Researcher: A tyrosine on one of the target's helices lies amid several aromatic side chains of our nanobody. The target is a cyanobacterial toxin, possibly just one domain of it.

Its sequence is: MSKEHRNVKLTLQAEEEFLEIYLYGKENWGKERAELFIIALYERFRLLCNNPEIGRKRDEFYPGCRSWIFENYVIFYQIKDTELEIIGVIHGSKDINLSR

The starting nanobody is: QVQLVESGGGLVQAGGSLRLSCAASGRTSSILFIGWFRQAPGKEREFVAAIFWKSGSTYYADSVKGRFTISRDNAKNTVYLQMNSLKPEDTAVYYCAALARRYDDDRPTLTLDYWGQGTQVTVSS

Modelled complex:
Amino acid sequence: MSKEHRNVKLTLQAEEEFLEIYLYGKENWGKERAELFIIALYERFRLLCNNPEIGRKRDEFYPGCRSWIFENYVIFYQIKDTELEIIGVIHGSKDINLSR
Amino acid sequence: QVQLVESGGGLVQAGGSLRLSCAASGRTSSILFIGWFRQAPGKEREFVAAIFWKSGSTYYADSVKGRFTISRDNAKNTVYLQMNSLKPEDTAVYYCAALARRYDDDRPTLTLDYWGQGTQVTVSS
Repeated sequence: MSKEHRNVKLTLQAEEEFLEIYLYGKENWGKERAELFIIALYERFRLLCNNPEIGRKRDEFYPGCRSWIFENYVIFYQIKDTELEIIGVIHGSKDINLSR
Repeated sequence: QVQLVESGGGLVQAGGSLRLSCAASGRTSSILFIGWFRQAPGKEREFVAAIFWKSGSTYYADSVKGRFTISRDNAKNTVYLQMNSLKPEDTAVYYCAALARRYDDDRPTLTLDYWGQGTQVTVSS
């Protein structure tokens, strides 16, 4: 039985992190590479909507949390009925601090 | 904040051309990029092409490079997808979507993309 596709929704933290990554990339990698990265990151959010249970369970951060590695970042998300909620996009070298 | 209206789909013979339109309205200055995505029957939605609003830079999926061109008419706030050398494999519902950010508040917010009804493109052999 097919399911309807979920929409992507970013929490406030995830929005800030997403845009900080874009701005950092423009300053440090150049506009073209930053733009390509943002397209790829958005596509990964959409891919997770299609098969959201492939992410590693991370209930130690909060119930229902899952993670997926993308390049040098870890995407943290939660599966909801009509949306995939992106909770954080945190560089893999940083301590994980997820707030809701 | 941002609304998108798709148009231009239809039936076309293989080797033919078609132009899709995505008209943006509302706070269009907040758009980071507009992209086209497509979904064929029984398949997952896939990326086709994107154009960054301010820079005008364009990006394409490998399957459409050289055949499709994404462009923007700044005067009309409209993004076009020119599809040339169409193949039966291009048959799908085509959706446009925008990723936009609010920059005029002290708290940044990310406007989630809209997925309208889409526009059907059917390529007959």

Modeller: That is the target's Tyr42, numbering each chain sequentially, without an antibody scheme. Binder Phe33, Phe37, Leu99 and Asp113 meet it. Nearby, CDR2 covers target Glu35 and Ile39, while CDR3 reaches target Val8 and Leu10 on a strand. All the structures and binding outcomes we discuss are computed, and none is measured. Each trial mutates the baseline, the best binder so far.

Researcher: Take F52L with T109N. In CDR2, Phe52 rests on target Glu35 and Ile39; in CDR3, Thr109 only grazes target Glu15.

Modeller: The pair scores below the baseline, with no reliable binding pose. Leucine may cover the helix less well than a flat ring, but either mutation could be responsible.

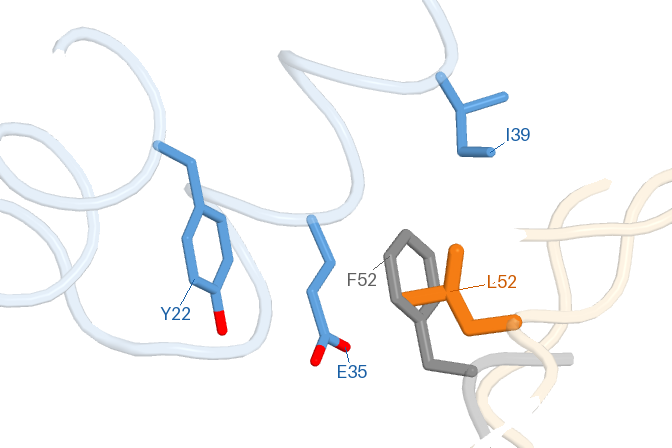
F52L near target Tyr22, Glu35 and Ile39, with the old side chain gray, the new one orange and target residues blue. Dashes in these pictures mark polar contacts in a single prediction; the text follows the consensus of the predictions, so the two can differ.

Researcher: What about S57Y? Ser57 in CDR2 hydrogen-bonds to target Glu35.

Modeller: That is predicted to be harmful, and the binder's placement becomes uncertain. Tyrosine keeps a hydroxyl but holds it much farther out, probably too far for the same bond.

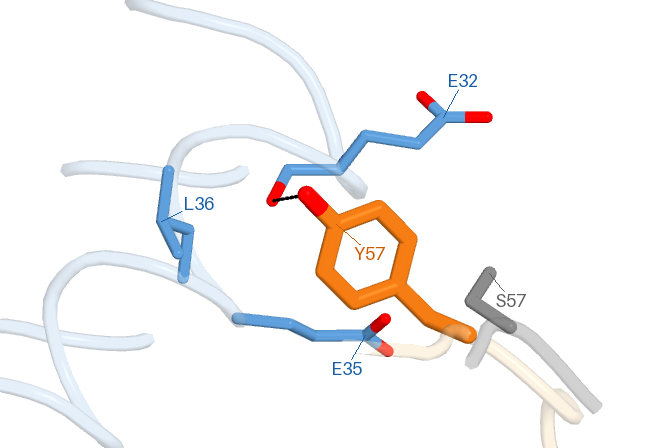
S57Y with target Glu32, Glu35 and Leu36.

Researcher: And F33W, R101K and P108F together? Phe33 in CDR1 packs against target Ile38 and Tyr42. In CDR3, Arg101 brushes target Leu19, and Pro108 brushes Leu12 and Glu15.

Modeller: They are expected to reduce affinity, and no dependable pose emerges. Tryptophan might crowd the helix, or losing proline might loosen the loop; the trial cannot distinguish these.

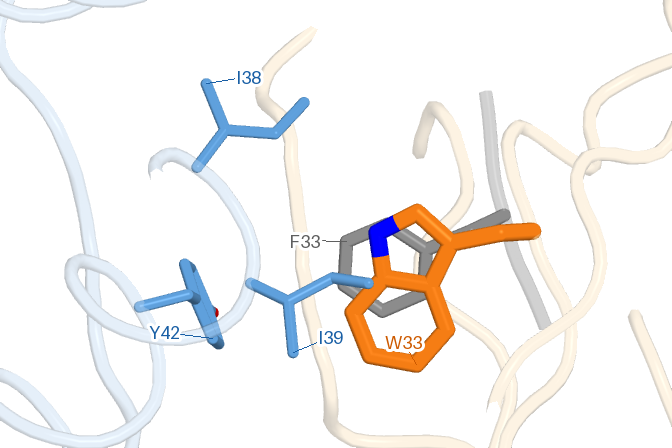
F33W with target Ile38, Ile39 and Tyr42.

Researcher: Suppose F33Y alone changes the ring lying against target Ile38 and Tyr42.

Modeller: It scores below the baseline, again without a trustworthy pose. Only a hydroxyl is added, which suggests this spot lacks either room or a partner for a polar tip.

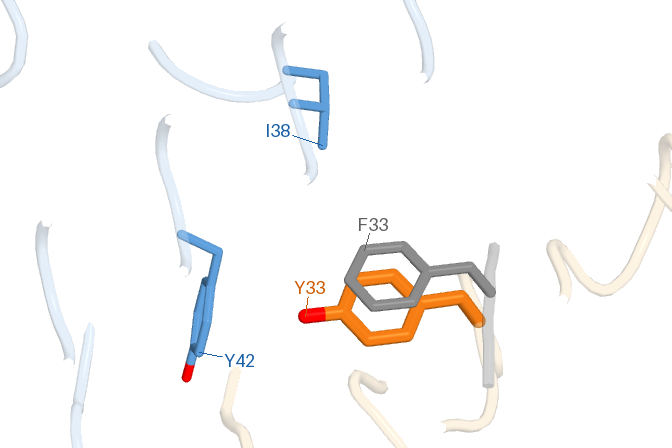
F33Y with target Ile38 and Tyr42.

Researcher: What does L110Y do? Leu110 in CDR3 touches target Leu10 and Glu15, with a backbone hydrogen bond to the latter.

Modeller: It is expected to enhance affinity greatly and becomes the baseline. Tyr110 packs on both residues, hydrogen-bonds to Glu15 and pairs its backbone with Leu10. Binder Pro108 now pairs with the backbone of target Leu12, and binder Arg102 gains a backbone hydrogen bond to Glu15. The likely benefit is that CDR3 settles along the target's strand, extending it like a sheet.

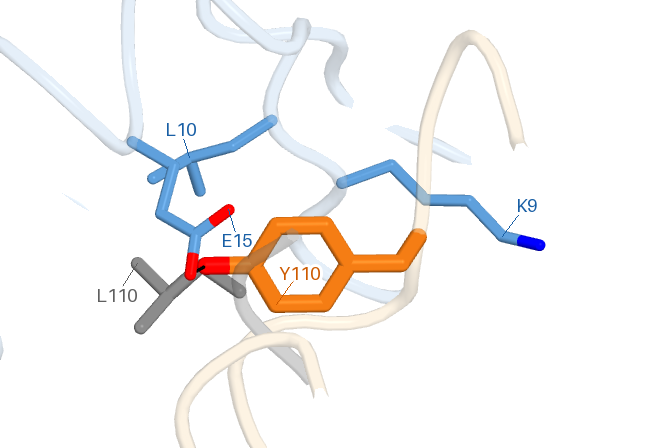
L110Y with target Lys9, Leu10 and Glu15, the old binder laid onto the new pose.

Researcher: Consider T109S with D113E, both in CDR3. Thr109 now contacts target Leu10, Thr11 and Glu85. Asp113 touches target Val8, hydrogen-bonds to Tyr42 and forms a salt bridge with Arg46.

Modeller: This variant scores below the baseline. Glu113 keeps those links and adds backbone pairing with Val8, but Ser109 merely skims target Leu12 and Glu15, and binder Arg102 loses its bond to Glu15. The loop may be gaining at one end while slipping at the other.

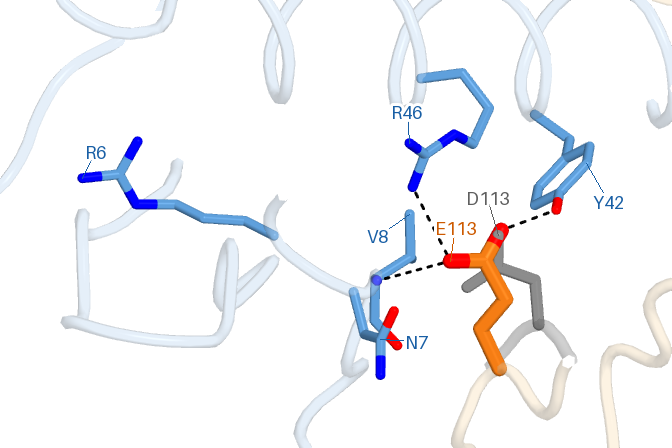
D113E with target Arg6, Asn7, Val8, Tyr42 and Arg46.

Researcher: How about F52H, S57H and T109Y? Phe52 covers target Glu35 and Ile39, Ser57 bonds to Glu35, and Thr109 lies against Leu10, Thr11 and Glu85.

Modeller: The set is predicted to be very harmful, leaving no credible pose. A hydrophobic ring turns polar and two small residues turn bulky, so several disruptions could be adding up.

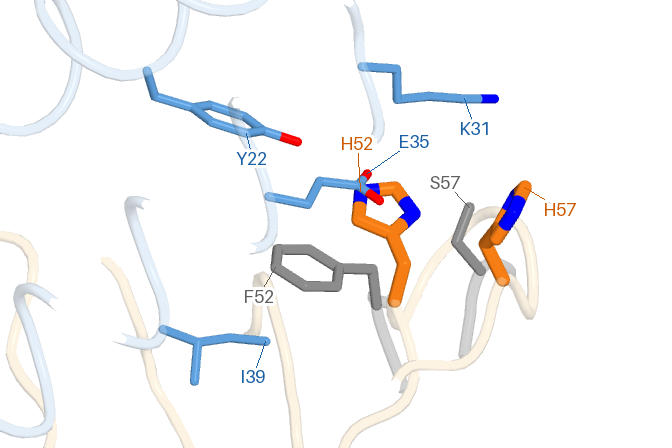
F52H and S57H laid onto the earlier pose, with target Tyr22, Lys31, Glu35 and Ile39.

Researcher: Now I34M, D106S and Y110I. Ile34 in CDR1 and Asp106 in CDR3 have no stable target contact; Tyr110 holds target Leu10 and Glu15.

Modeller: Affinity is expected to fall. Met34 and Ser106 remain uninvolved, and the pose shifts: Ile110 touches target Lys9, binder Thr111 takes over the pairing with Leu10, and binder Pro108 releases target Leu12. CDR3 seems to slide out of register, although no mutation is isolated.

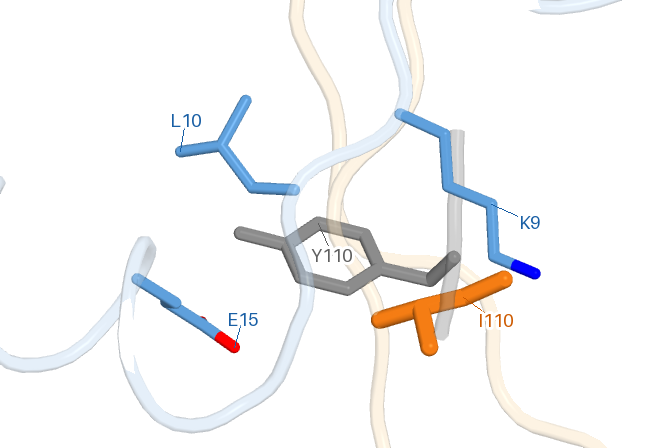
Y110I with target Lys9, Leu10 and Glu15.

Researcher: And D113E by itself, replacing the aspartate that meets target Val8, Tyr42 and Arg46?

Modeller: On this baseline it is predicted to be harmful. Glu113 retains those partners and pairs with the Val8 backbone, binder Thr111 pairs with target Leu10, and binder Arg102 again loses its bond to target Glu15. The longer acid may rearrange the loop at a cost that exceeds its local gains.

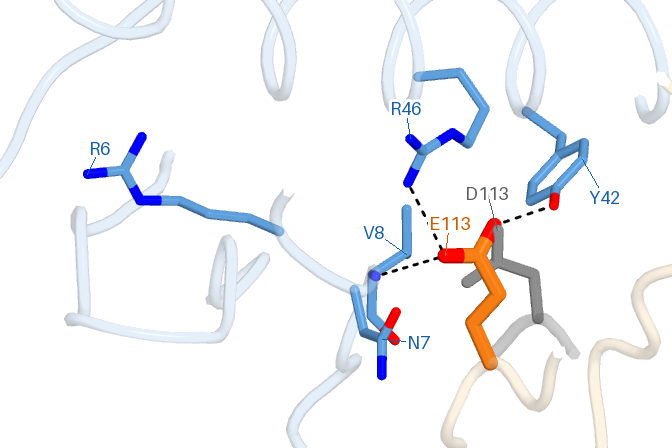
D113E with target Arg6, Asn7, Val8, Tyr42 and Arg46.

Researcher: What if T111N accompanies D113E? Thr111 in CDR3 leans on target Lys9, and Asp113 has those same partners.

Modeller: Together they score far above the baseline, and both carry forward. Asn111 only lightly touches target Val8 and Lys9. Glu113 hydrogen-bonds to the Val8 backbone and Tyr42, packs on Asn7 and keeps the Arg46 salt bridge, while binder Arg102 holds on to target Glu15. Since D113E alone loses, Asn111 makes the difference here, perhaps by letting the loop accommodate glutamate. Its own contacts do not explain the gain.

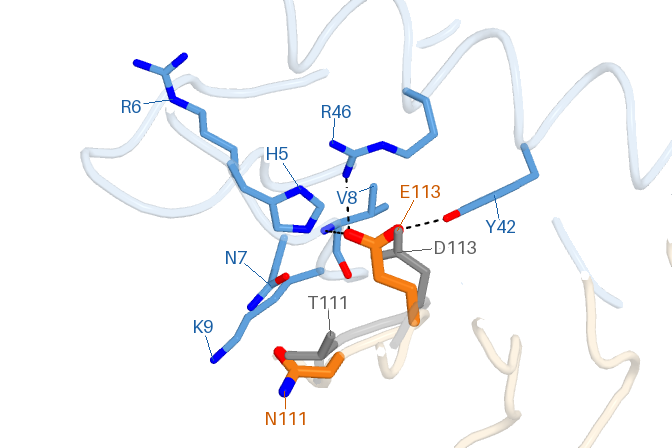
T111N and D113E with target Asn7, Val8, Lys9, Tyr42 and Arg46.

Researcher: Take R102Y with E113F. Arg102 has a salt bridge and a backbone hydrogen bond to target Glu15; Glu113 ties together target Val8, Tyr42 and Arg46.

Modeller: These are expected to reduce affinity sharply, and the pose is no longer reliable. Neutral rings cannot replace either salt bridge, a plausible cause, though each one's share is unknown.

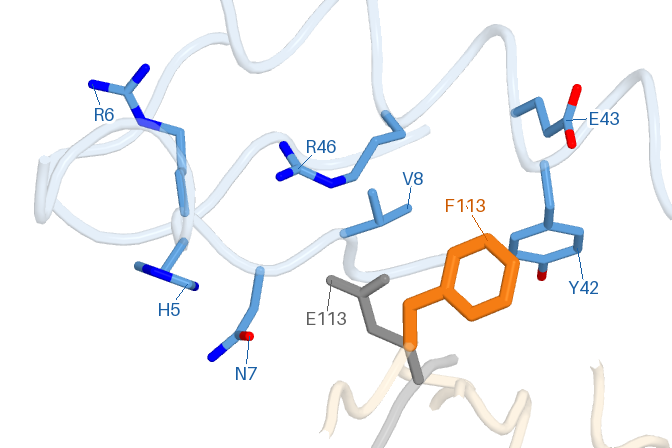
E113F with target Val8, Tyr42, Glu43 and Arg46.

Researcher: What about R107E? Arg107 in CDR3 makes no lasting contact with the target.

Modeller: It scores below the baseline. Glu107 makes none either, and binder Phe52 loses touch with target Tyr22. The contacts explain little, though the charge reversal might alter the loop or disfavor approach to a site rich in glutamates.

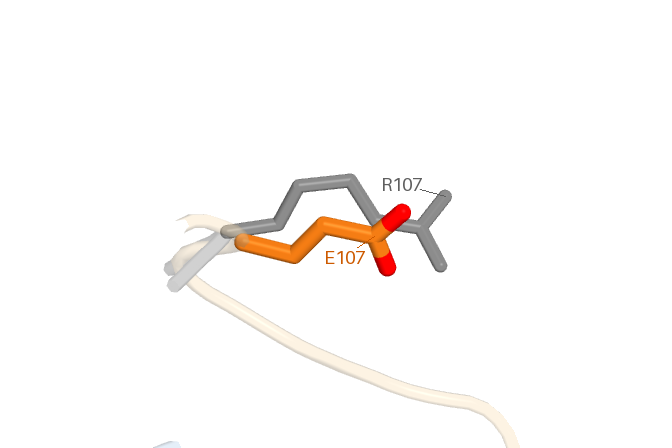
R107E, with no target residue close enough to be drawn.

Researcher: And Y59S, T109H and Y110H? Tyr59 in CDR2 bonds to target Glu35 and covers Leu36 and Ile39. Thr109 meets target Leu10, Thr11 and Glu85, while Tyr110 pairs with Leu10 and touches Glu15.

Modeller: The combination is predicted to be harmful. Ser59 reaches only Ile39, neither histidine keeps a steady contact, and binder Leu112 lets go of target Val8 and Phe45. CDR3 apparently peels off the strand while CDR2 covers less of the helix.

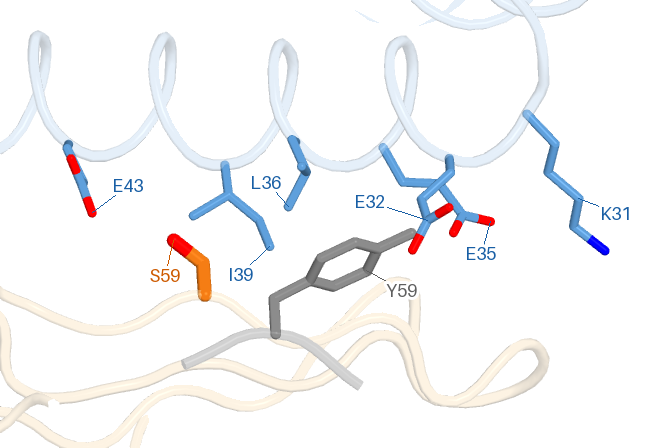
Y59S with target Glu32, Glu35, Leu36 and Ile39.

Researcher: Consider F52Y with L112F. Phe52 contacts target Tyr22, Glu35 and Ile39. Leu112 in CDR3 pairs with the backbone of target Val8 and nestles among Val8, Leu10 and Phe45.

Modeller: They score far below the baseline, with no convincing pose. Both enlarge closely packed side chains, so crowding is possible, but blame cannot be assigned to one.

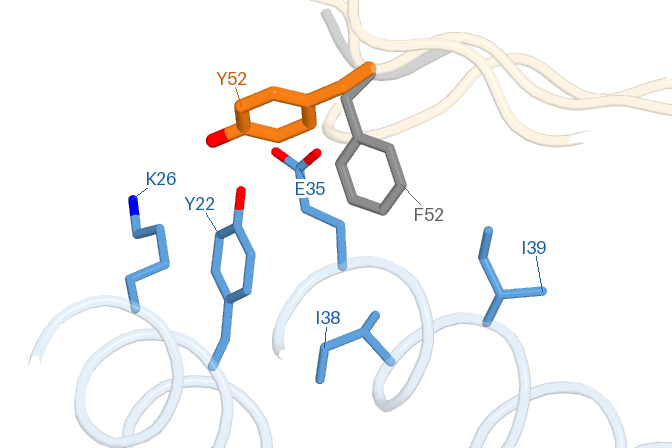
F52Y laid onto the earlier pose, with target Tyr22, Glu35, Ile38 and Ile39.

Researcher: How do S55N and Y110E fare? Ser55 in CDR2 touches target Lys31 and bonds to Glu35; Tyr110 sits against target Leu10 and Glu15.

Modeller: A large drop in affinity is expected, and the binder has no well-defined placement. Glu110 would put a negative charge beside Glu15, which could repel it, and Asn55 may fit Glu35 less neatly than serine.

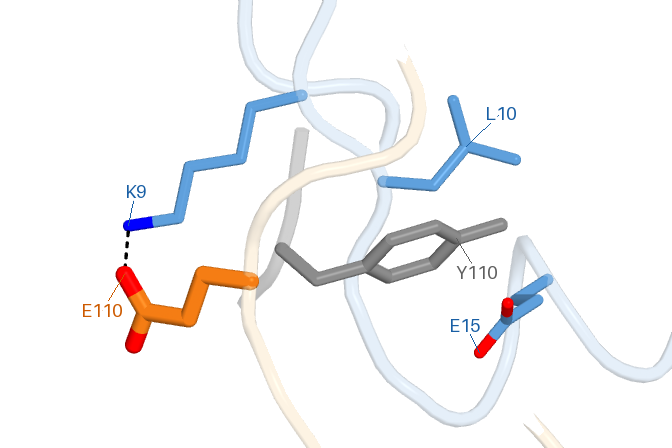
Y110E with target Lys9, Leu10 and Glu15.

Researcher: What of L99P, T109S and L112F, all in CDR3? Leu99 rests on target Tyr42, Thr109 on Leu10, Thr11 and Glu85, and Leu112 on Val8, Leu10 and Phe45.

Modeller: This set scores below the baseline. Pro99 still meets Tyr42, and Ser109 hydrogen-bonds to Glu85. Phe112 keeps its backbone pairing and reaches target Phe18 and Tyr42 in place of Phe45, while binder Tyr110 stops packing on Leu10. So a ring can fit at 112, but it, or the proline, may distort the loop.

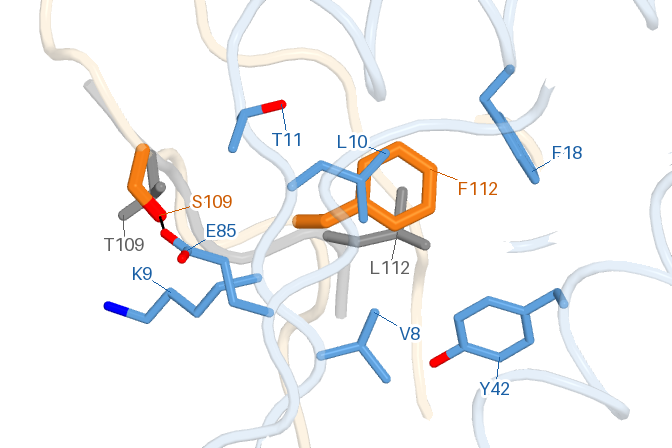
L112F and T109S with target Val8, Leu10, Phe18, Tyr42 and Glu85.

Researcher: And L99I, T109S and Y110T? Leu99 and Thr109 have those same partners, and Tyr110 packs on target Leu10 and Glu15 while pairing with the Leu10 backbone.

Modeller: They are predicted to be helpful, and all join the baseline. Ile99 stays on target Tyr42, while Ser109 bonds to Glu85 and touches Lys9. Thr110 gives up the ring's packing but keeps the backbone pairing, and binder Arg102 gains a bond to the Leu10 backbone. That suggests strand register matters more than a ring at 110. Threonine suits strands and may leave room for Arg102, but the credit belongs to the set.

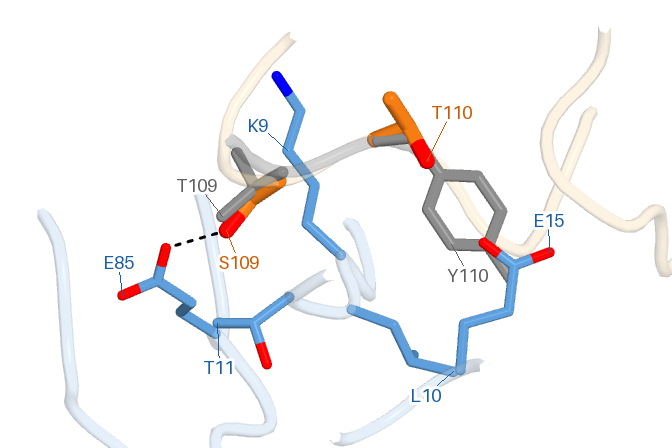
T109S and Y110T with target Lys9, Leu10, Thr11, Glu15 and Glu85.

Researcher: What happens with L32R? Leu32 in CDR1 lies against target Phe18 and Leu19.

Modeller: It is predicted to be strongly harmful, and no secure pose remains. A long, charged side chain probably suits this hydrophobic patch poorly.

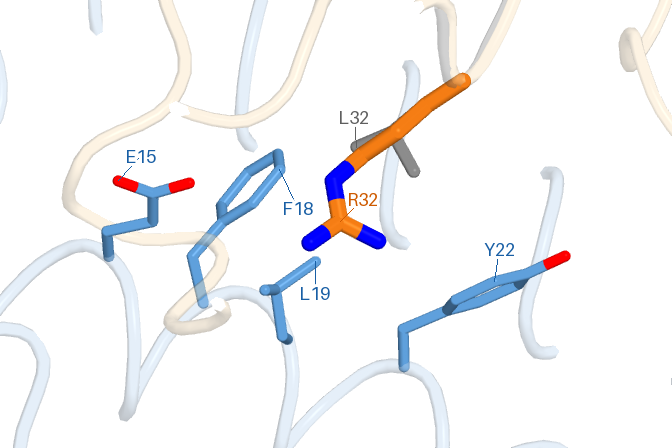
L32R laid onto the earlier pose, with target Glu15, Phe18, Leu19 and Tyr22.

Researcher: Take F33V, R101Y and N111K. Phe33 spans target Ile38, Ile39 and Tyr42, Arg101 touches target Leu19, and Asn111 touches target Lys9.

Modeller: The variant scores far below the baseline. Val33 retains only Ile39, Tyr101 stays on Leu19, and Lys111 has no steady contact. Binder Arg102 also loses target Leu10 and Leu12. Valine probably leaves a gap, and Lys111 may be repelled by Lys9, but the effects are not separated.

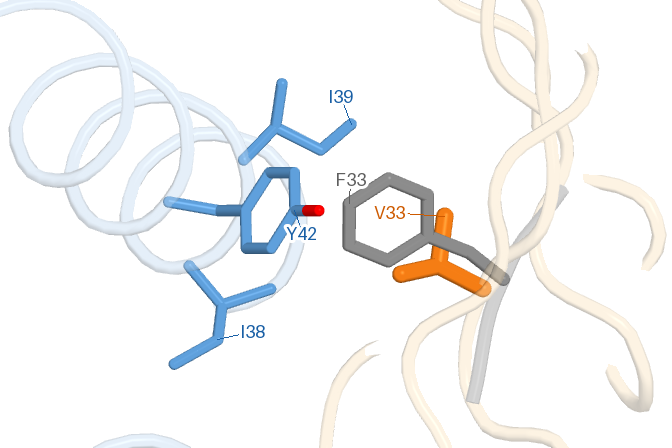
F33V with target Ile38, Ile39 and Tyr42.

Researcher: Which design is best overall?

Modeller: The one carrying L99I, T109S, L110T, T111N and D113E relative to the start. It scores far above the starting nanobody, with a confidently predicted interface.

Its sequence is: QVQLVESGGGLVQAGGSLRLSCAASGRTSSILFIGWFRQAPGKEREFVAAIFWKSGSTYYADSVKGRFTISRDNAKNTVYLQMNSLKPEDTAVYYCAAIARRYDDDRPSTNLEYWGQGTQVTVSS

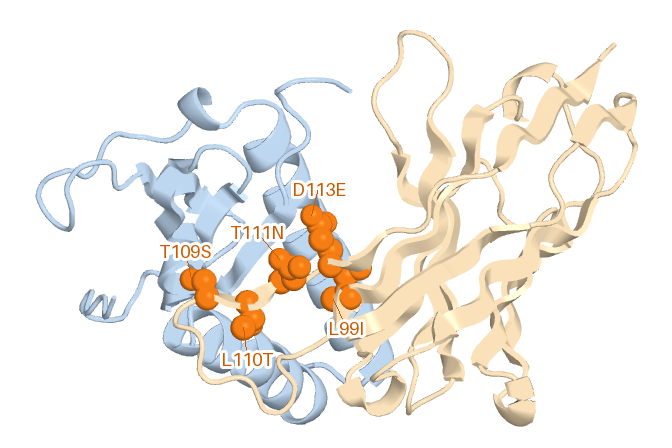
The final complex, with the target pale blue, the binder pale orange and side chains that differ from the start as orange spheres.

Researcher: So what does this target want from a binder?

Modeller: The predictions favor a CDR3 running in register along its strand, with binder Pro108, Thr110 and Leu112 pairing with the backbones of target Leu12, Leu10 and Val8. Leu112 also fills the hydrophobic space by target Phe18, Tyr42 and Phe45. Complementary polar groups flank it: binder Arg102 for target Glu15, Ser109 for Glu85, and Glu113 for Tyr42 and Arg46, with that glutamate favored only alongside Asn111.

On the helices, they favor hydrophobic cover: binder Leu32 on target Phe18 and Leu19, Phe33 and Phe52 around Ile38 and Ile39, and Ile99 on Tyr42. Binder Ser55, Ser57 and Tyr59 supply hydroxyls for target Glu35.

Single mutations argue against arginine at binder position 32, a ring hydroxyl at 33, bulk at 57 and an acid at 107. Combined mutations caution, less firmly, against replacing Phe52, removing the salt bridges, placing like charges beside target Lys9 or Glu15, or pulling CDR3 out of register.